# Shaping a nanobody against a Fido domain-containing protein

The target is a Fido domain-containing protein: MLRIFIRMDIRKEDLLRINRGFGGGLRNDASLDFAFDKQEDKKIGPYKKLAYLLRAILVDHPFTDGNKRTAMFIVLAFSHGQDKRVDRELLLHQIVSIAKKNITDIRVISDRVKSAVK

The starting nanobody, numbered sequentially along its chain, is: EVQLVESGGGLVQPGGSLTLSCAASGFTLSVFIVAWYRQAPGKKRELVAGIDIDGNTEYMDSVKGRFTISRDNAKNSVYLQMNSLRAEDTAVYYCATKPSPYAVSRTGRGFALWGQGTLVTVSS

Predicted structure:
């Protein structure tokens, strides 16, 4: 069926390319490395895997610019891959809130994003 | 706001021509592979044409020689020029971007940002 891309098939270089589309560049990748390690964890589901990426992007600010827009991009693409639609206004609100309030709890991030995807 | 918007669809007679546009807003399209897919009623979505970041193109066999994909980075857009249109080209056409510089999926599965689609009807 699908090779290694059954769930979320984004790699770190893909994320950097997405952010470059928003005019950003990599400032620090330590939080990204941890989040990408979680993409290989067989015991966590796709929304939690997404939440690790979002936390790294929105709370740790690894990019010089475009962190929120990069997060928006990956959720929209993830949702289409799940054959789901997105409430864009609610999603933007959740992204801004996660960043502004420094929300680090993966379950909370996952639930907030899931509320905009359906 | 981050989105892809297709335009240029419509009703056209067999043998006619049509130009579809895929415009990105909120991000720079030139750093992505862009592909056109189409889906006819009752059929699976299929790859039509793709263009990578270096300008290399791919086409499905049935459109080769009739369709041309092109990229205009100054307008942040990709185009599909469709000539010698046939009834079997009738479908909703979608553009999609992929962050990977390499592979274009025949079915469109995998991580990608998608537009909403534009309808092309080829009818007498």
């Amino acid at each position: 069926m699908l090779r290694i891309f059954i769930r979320m098939d984004i790699r770190k270089e893909d994320l950097l390319r997405i952010n470059r589309g928003f005019g950003g560049g990599l400032r620090n990748d330590a939080s990204l490395d941890f989040a990408f390690d979680k993409q290989e964890d067989k015991k966590i589901g796709p929304y939690k895997k997404l939440a690790y990426l979002l936390r790294a992007i929105l709370v740790d600010h690894p990019f010089t610019d475009g962190n929120k827009r990069t997060a928006m991009f990956i959720v929209l693409a993830f949702s289409h891959g799940q054959d789901k639609r997105v409430d864009r206004e609610l999603l933007l609100h959740q992204i801004v809130s996660i960043a502004k309030k420094n929300i680090t709890d993966i379950r909370v991030i996952s639930d907030r994003v899931k509320s905009a995807v359906k | 706001e981050v989105q892809l918007v297709e335009s240029g669809g419509g009703l056209v007679q067999p043998g006619g021509s049509l130009t579809l546009s895929c415009a990105a807003s909120g991000f720079t399209l030139s750093v992505f592979i862009v592909a056109w897919y189409r889906q006819a009623p009752g059929k699976k979505r299929e790859l039509v044409a793709g263009i990578d970041i270096d300008g290399n193109t791919e086409y499905m066999d049935s459109v080769k020689g009739r369709f041309t994909i092109s990229r205009d980075n100054a307008k942040n857009s990709v185009y599909l020029q469709m000539n010698s249109l046939r009834a079997e080209d009738t479908a909703v056409y979608y553009c999609a971007t992929k962050p990977s510089p390499y592979a274009v999926s025949r079915t469109g599965r995998g991580f990608a940002l998608w537009g909403q689609g534009t309808l092309v009807t080829v009818s007498s």

All structures and binding outcomes here are computed predictions, not measurements.

## CDR1, CDR3 and the target's helices

Might the S100P/L113R variant bind more poorly than the starting design? Yes, poorer binding is expected. In the original CDR3, S100 grazes target D14, while L113 rests against target F73 and L76. Arginine may suit that nonpolar patch badly, but the variant cannot be placed reliably, so its contacts are unknown.

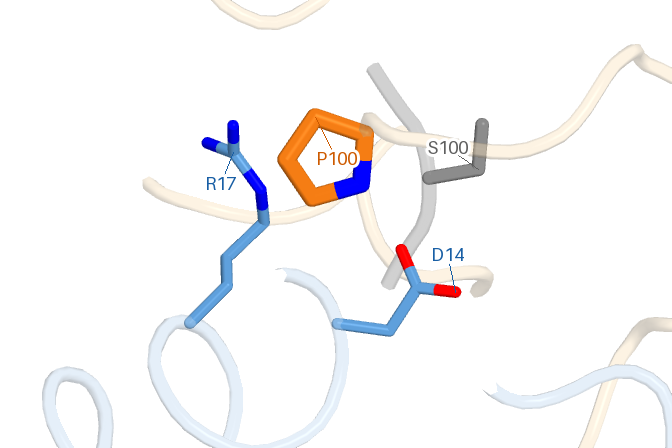
S100P is overlaid on the earlier pose near target D14 and R17, with the old side chain gray, the new one orange and the target blue. In every panel, a dashed line is a polar contact in that particular model; the text goes by what most predictions agree on, which may be fewer bonds.

Would V31Q/G110R outcompete the working design, still our starting sequence? No, it is predicted to lose. V31 in CDR1 leans on target R17, and G110 in CDR3 brushes target D9. Both replacements are longer and more polar, but without a convincing complex we can blame neither.

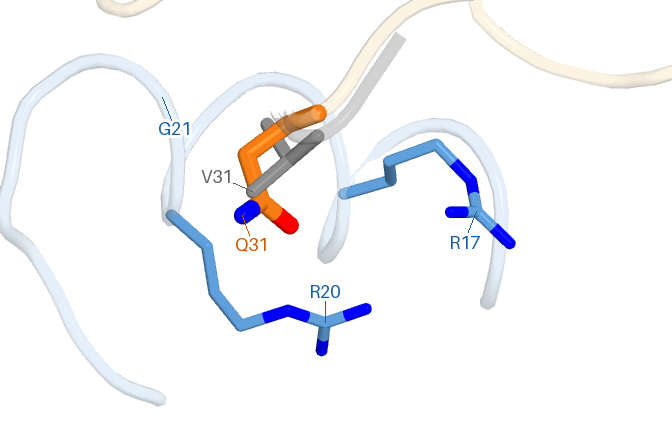
V31Q is shown with target R17, R20 and G21.

Does L29V/S100P/F111V retain, exceed or fall short of the working design's binding? It falls short in the prediction, with no dependable binding arrangement. Binder L29 has no lasting target contact and S100 very little, but F111 nestles among target M8, I10, F73, I74, A77 and F78. Valine might underfill that hydrophobic pocket, although the other mutations could also contribute.

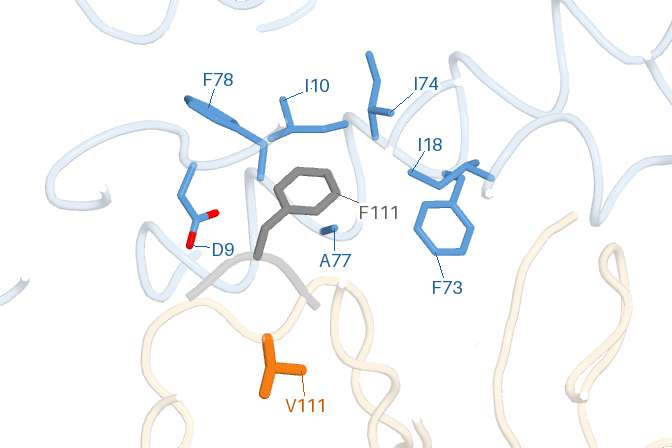
F111V is overlaid on the earlier pose among target I10, F73, I74, A77 and F78.

Is T28Q/P101M/L113N affinity-enhancing, affinity-reducing or neutral? It is computed to reduce affinity. Originally, binder T28 shares a backbone hydrogen bond with target G21, P101 meets target R17, and L113 covers target F73 and L76. The new contacts are uncertain, but losing proline's rigidity or leucine's nonpolar surface could be costly.

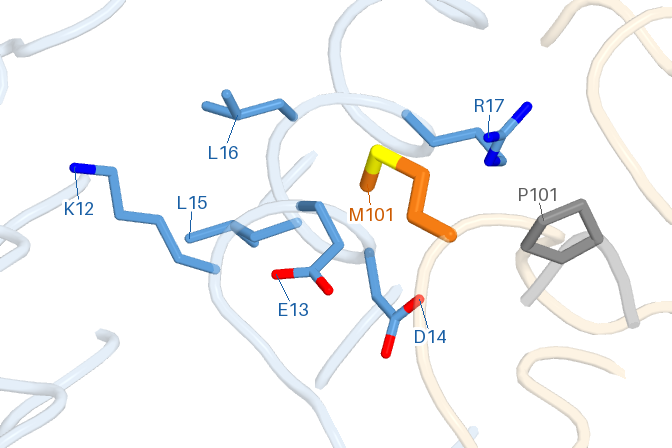
P101M is overlaid on the earlier pose beside target K12 through R17.

Might P99N/F111L weaken binding? Yes, that is the expectation, so we keep the starting design. Binder P99 lies against target D14 and I18, with its backbone hydrogen-bonded to target R17. Asparagine could loosen the loop, and leucine may fit the pocket around binder F111 less well, though the variant gives no trustworthy placement to check either idea.

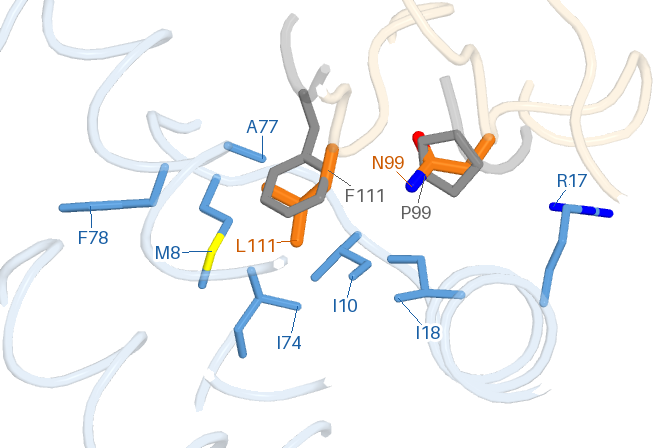
P99N/F111L is shown with target M8, I10, R17, I18 and F78.

## The loops and the edge of the site

Would T28N/A103G/G110Y outcompete the working design? Yes, it is predicted to, and it becomes the new working design. Binder N28 preserves the backbone bond to target G21, and position 103 still makes no steady contact. Where glycine only skimmed target D9, Y110 reaches target R7 and G81.

The ring's added surface is a plausible benefit, but the mutations arrive together. The nanobody also shifts, giving up the hydrogen bond from its framework W114 to target H80.

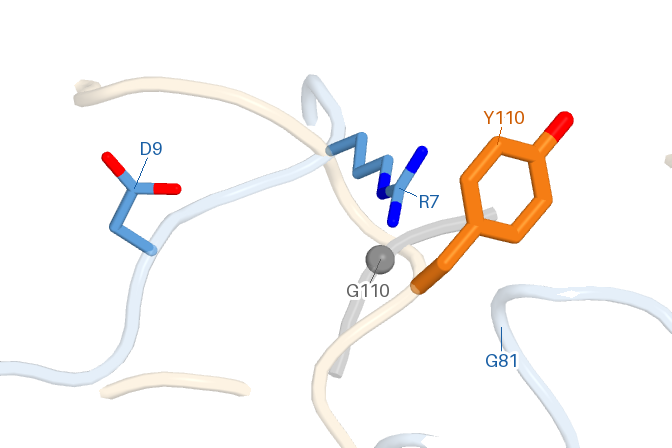
G110Y is shown with target R7, D9 and G81.

Does V31F/P99R match, surpass or trail this new design? It trails far behind in predicted binding. Binder V31 touches target R17 and hydrogen-bonds to it through the backbone, while P99 now just grazes target D14. Bulky replacements could crowd this helix, and arginine might repel target R17, but no reliable complex emerges to show it.

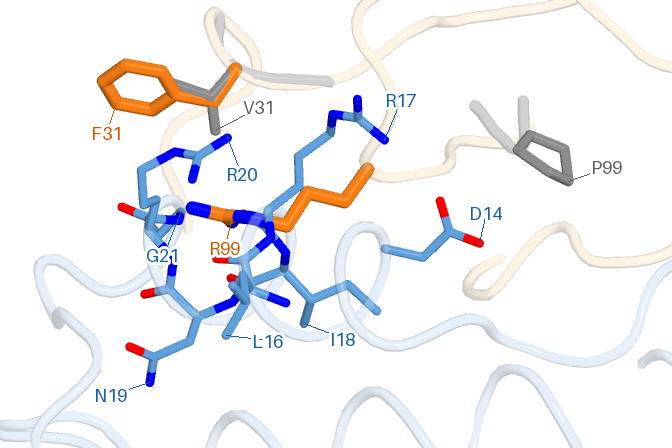
V31F/P99R is overlaid on the earlier pose near target D14, R17, I18 and G21.

Should we class V34M/R109K as raising, lowering or preserving affinity? It raises modelled affinity, and both mutations carry forward. Position 34 in CDR1 has no steady target contact before or after. Binder R109 met target F5 and I6, with a backbone bond to the latter, whereas K109 touches target I6 and G81. The nanobody shifts again, bringing its T97 against target F73 and its Y110 against target I6. These contacts do not reveal which mutation helps.

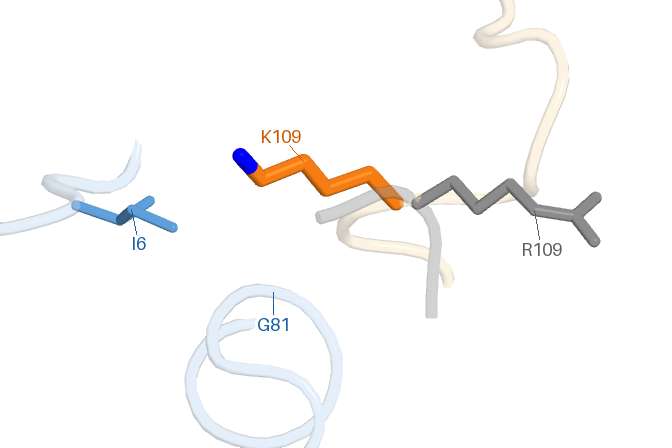
R109K is shown near target I6 and G81, with the old binder overlaid on the new pose.

Might F27Y/V31I bind more poorly? Yes, far poorer binding is expected. In CDR1, F27 sits against target F22, and V31 against target R17. Adding only a hydroxyl and a methylene leaves the complex without a credible arrangement, suggesting that at least one site has little tolerance for change.

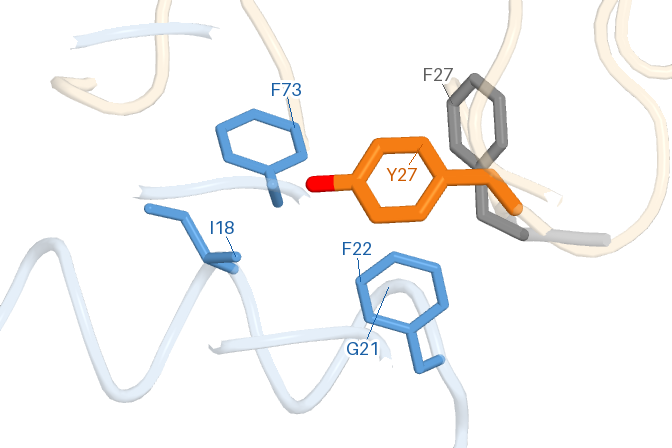
F27Y is shown with target I18, G21, F22 and F73.

## The loops and the target's N-terminal segment

Would K98S/V104I win a competition with the working design? Yes, by a wide predicted margin, and it takes over that role. In CDR3, position 98 only brushes target F73 either way. V104 had no stable contact, but I104 lies against target L2 and I4 and forms backbone hydrogen bonds with target R3 and F5. Binder I33 and E58 also pick up target L2, and P99 reaches target M8.

Isoleucine's extra nonpolar surface may help the backbones pair up, although removing the lysine could matter too.

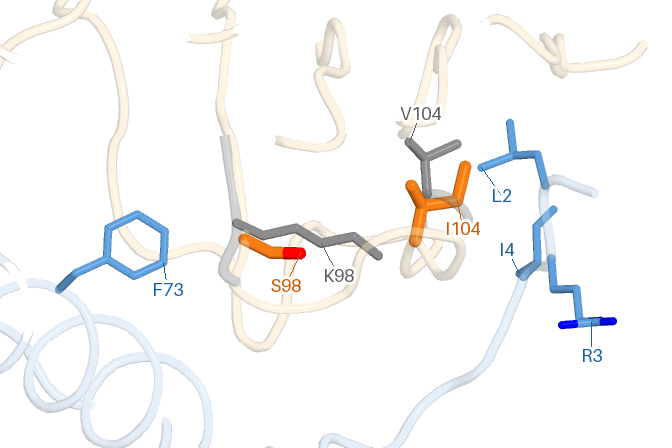
K98S/V104I is shown with target L2, R3, I4 and F73.

Does R106Y keep that binding, improve on it or fall short? It is computed to fall far short. R106 in CDR3 rests on target I4, whereas tyrosine finds no steady partner. Binder Y102 and I104 lose their backbone bonds to target R3, and I33 leaves target L2. Arginine's flexibility or charge may therefore support the neighbouring backbone pairing.

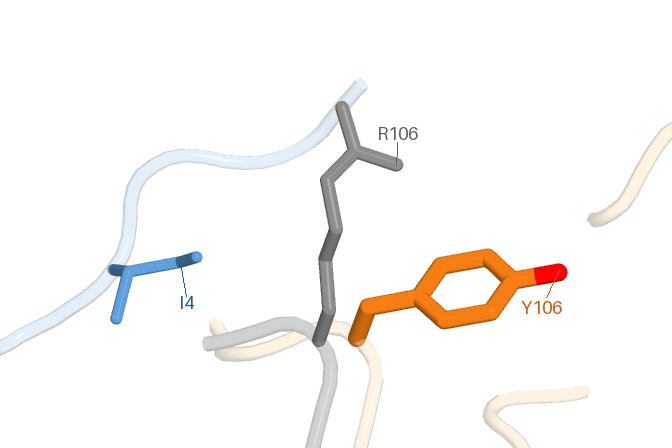
R106Y is shown with target I4.

Is S100Y enhancing, reducing or neutral for affinity? It is predicted to be enhancing, and it joins the working design. Serine touched target F5. Tyrosine keeps that contact, extends to target D9 and I10, and hydrogen-bonds to the D9 backbone, so a large ring with a polar tip seems to suit this loop. Binder I33, D52 and E58 also gather around target M1, although some contacts with target L2, R3 and M8 are lost.

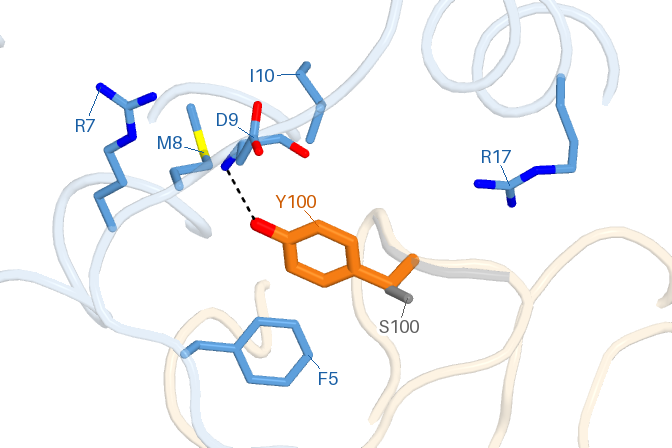
S100Y is shown with target F5, D9, I10 and R17.

## Aromatic residues of CDR1 and CDR3

Might F32L/Y100G hold the target less tightly? Yes, much weaker binding is expected. Binder F32 spans target I18, G21 and F73, of which leucine retains only F73. G100 forfeits tyrosine's contacts with target F5, D9 and I10 and merely grazes target R17. Either loss of surface could explain the result, despite a new contact between binder P99 and target I18.

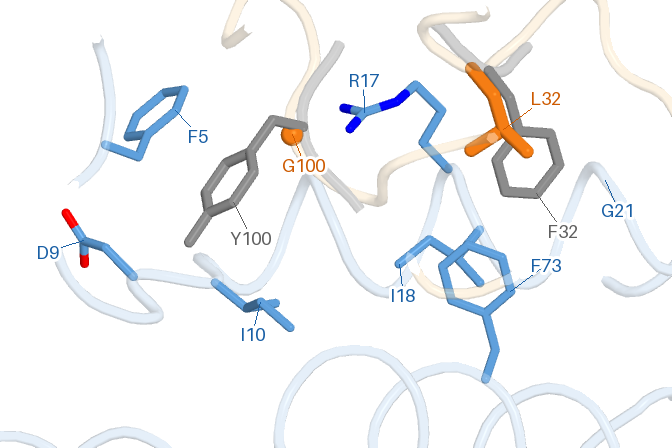
F32L/Y100G is shown with target F5, D9, I10, I18, G21 and F73.

Would Y110I outcompete the working design? No, it is predicted to lose heavily. Binder Y110 now fits against target F5, R7, M8 and G81 and hydrogen-bonds to the M8 backbone. Isoleucine makes only glancing contacts there, and binder I33, D52 and E58 lose target M1. This single mutation suggests that hydrophobicity is not enough, and that tyrosine's reach, flat ring or hydroxyl matters.

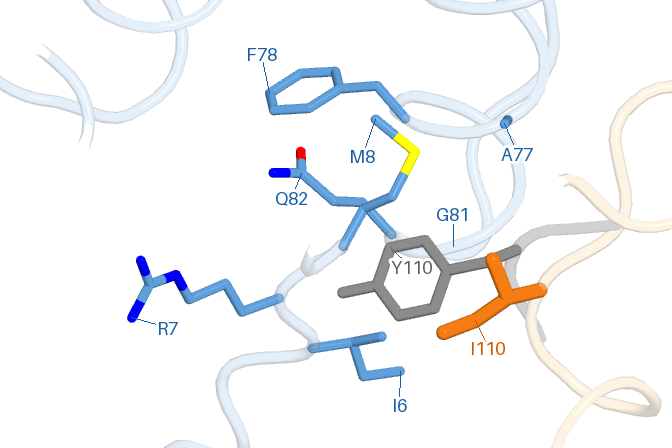
Y110I is shown with target R7, M8, A77 and G81.

## Around target M1 and L2

Does E58Y retain, exceed or fall short of the working design's binding? It falls short in the model. E58 in CDR2 touches target M1 and L2, but tyrosine keeps only L2. Binder I33 and D52 also lose target M1, and I104 loses its backbone bond to that residue. Glutamate may help position the chain's end, perhaps by attracting its positively charged amino group.

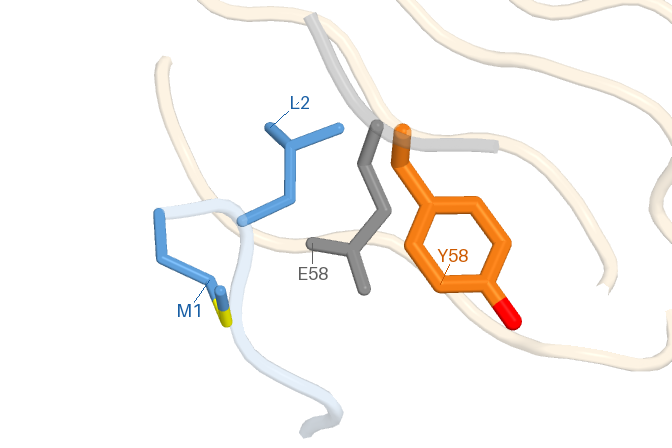
E58Y is shown with target M1 and L2.

Does I33S/I104V count as enhancing affinity, reducing it or leaving it unchanged? It reduces predicted affinity, so the working design stands. Both binder isoleucines touch target M1, and neither replacement does. S33 has no steady contact, while V104 keeps target L2 and bonds to the backbone of target R3 and F5 instead of M1 and R3. Valine thus permits backbone pairing, and the cost may lie in reduced nonpolar cover for target M1.

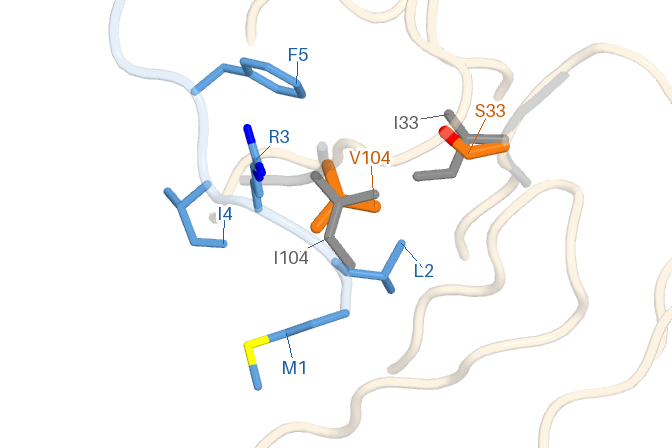
I33S/I104V is shown with target M1 through F5.

## The whole interface

The best design carries T28N/V34M/K98S/S100Y/A103G/V104I/R109K/G110Y. Its interface is modelled with confidence, and it is predicted to bind far better than the start.

Its sequence is: EVQLVESGGGLVQPGGSLTLSCAASGFNLSVFIMAWYRQAPGKKRELVAGIDIDGNTEYMDSVKGRFTISRDNAKNSVYLQMNSLRAEDTAVYYCATSPYPYGISRTGKYFALWGQGTLVTVSS

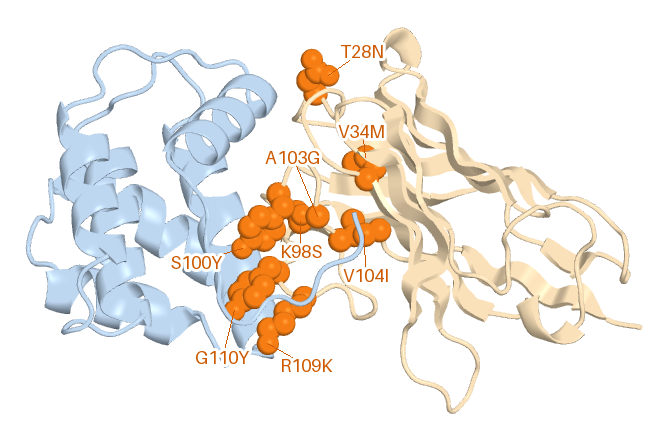
The final complex shows the target in pale blue and the binder in pale orange, with side chains that differ from the start as orange spheres.

What, then, does this target want? The predictions favor a binder that covers its helices while also holding its N-terminal segment. Single mutations give the clearest evidence: tyrosines at binder positions 100 and 110 combine broad contact with hydrogen bonds to the target's backbone, while flexible, charged E58 and R106 each do better than tyrosine.

Combined mutations more tentatively favor nonpolar isoleucines at binder positions 33 and 104 around target M1, with 104 also pairing through its backbone. Against the target's helices, they favor keeping the binder's aromatic F27 and F32, compact V31, rigid P99 and P101, and nonpolar L113, along with nearby F111. The predictions argue against enlarging the CDR1 side chains at 27 and 31, shrinking the interface aromatics, or pulling the binder away from the target's first few residues.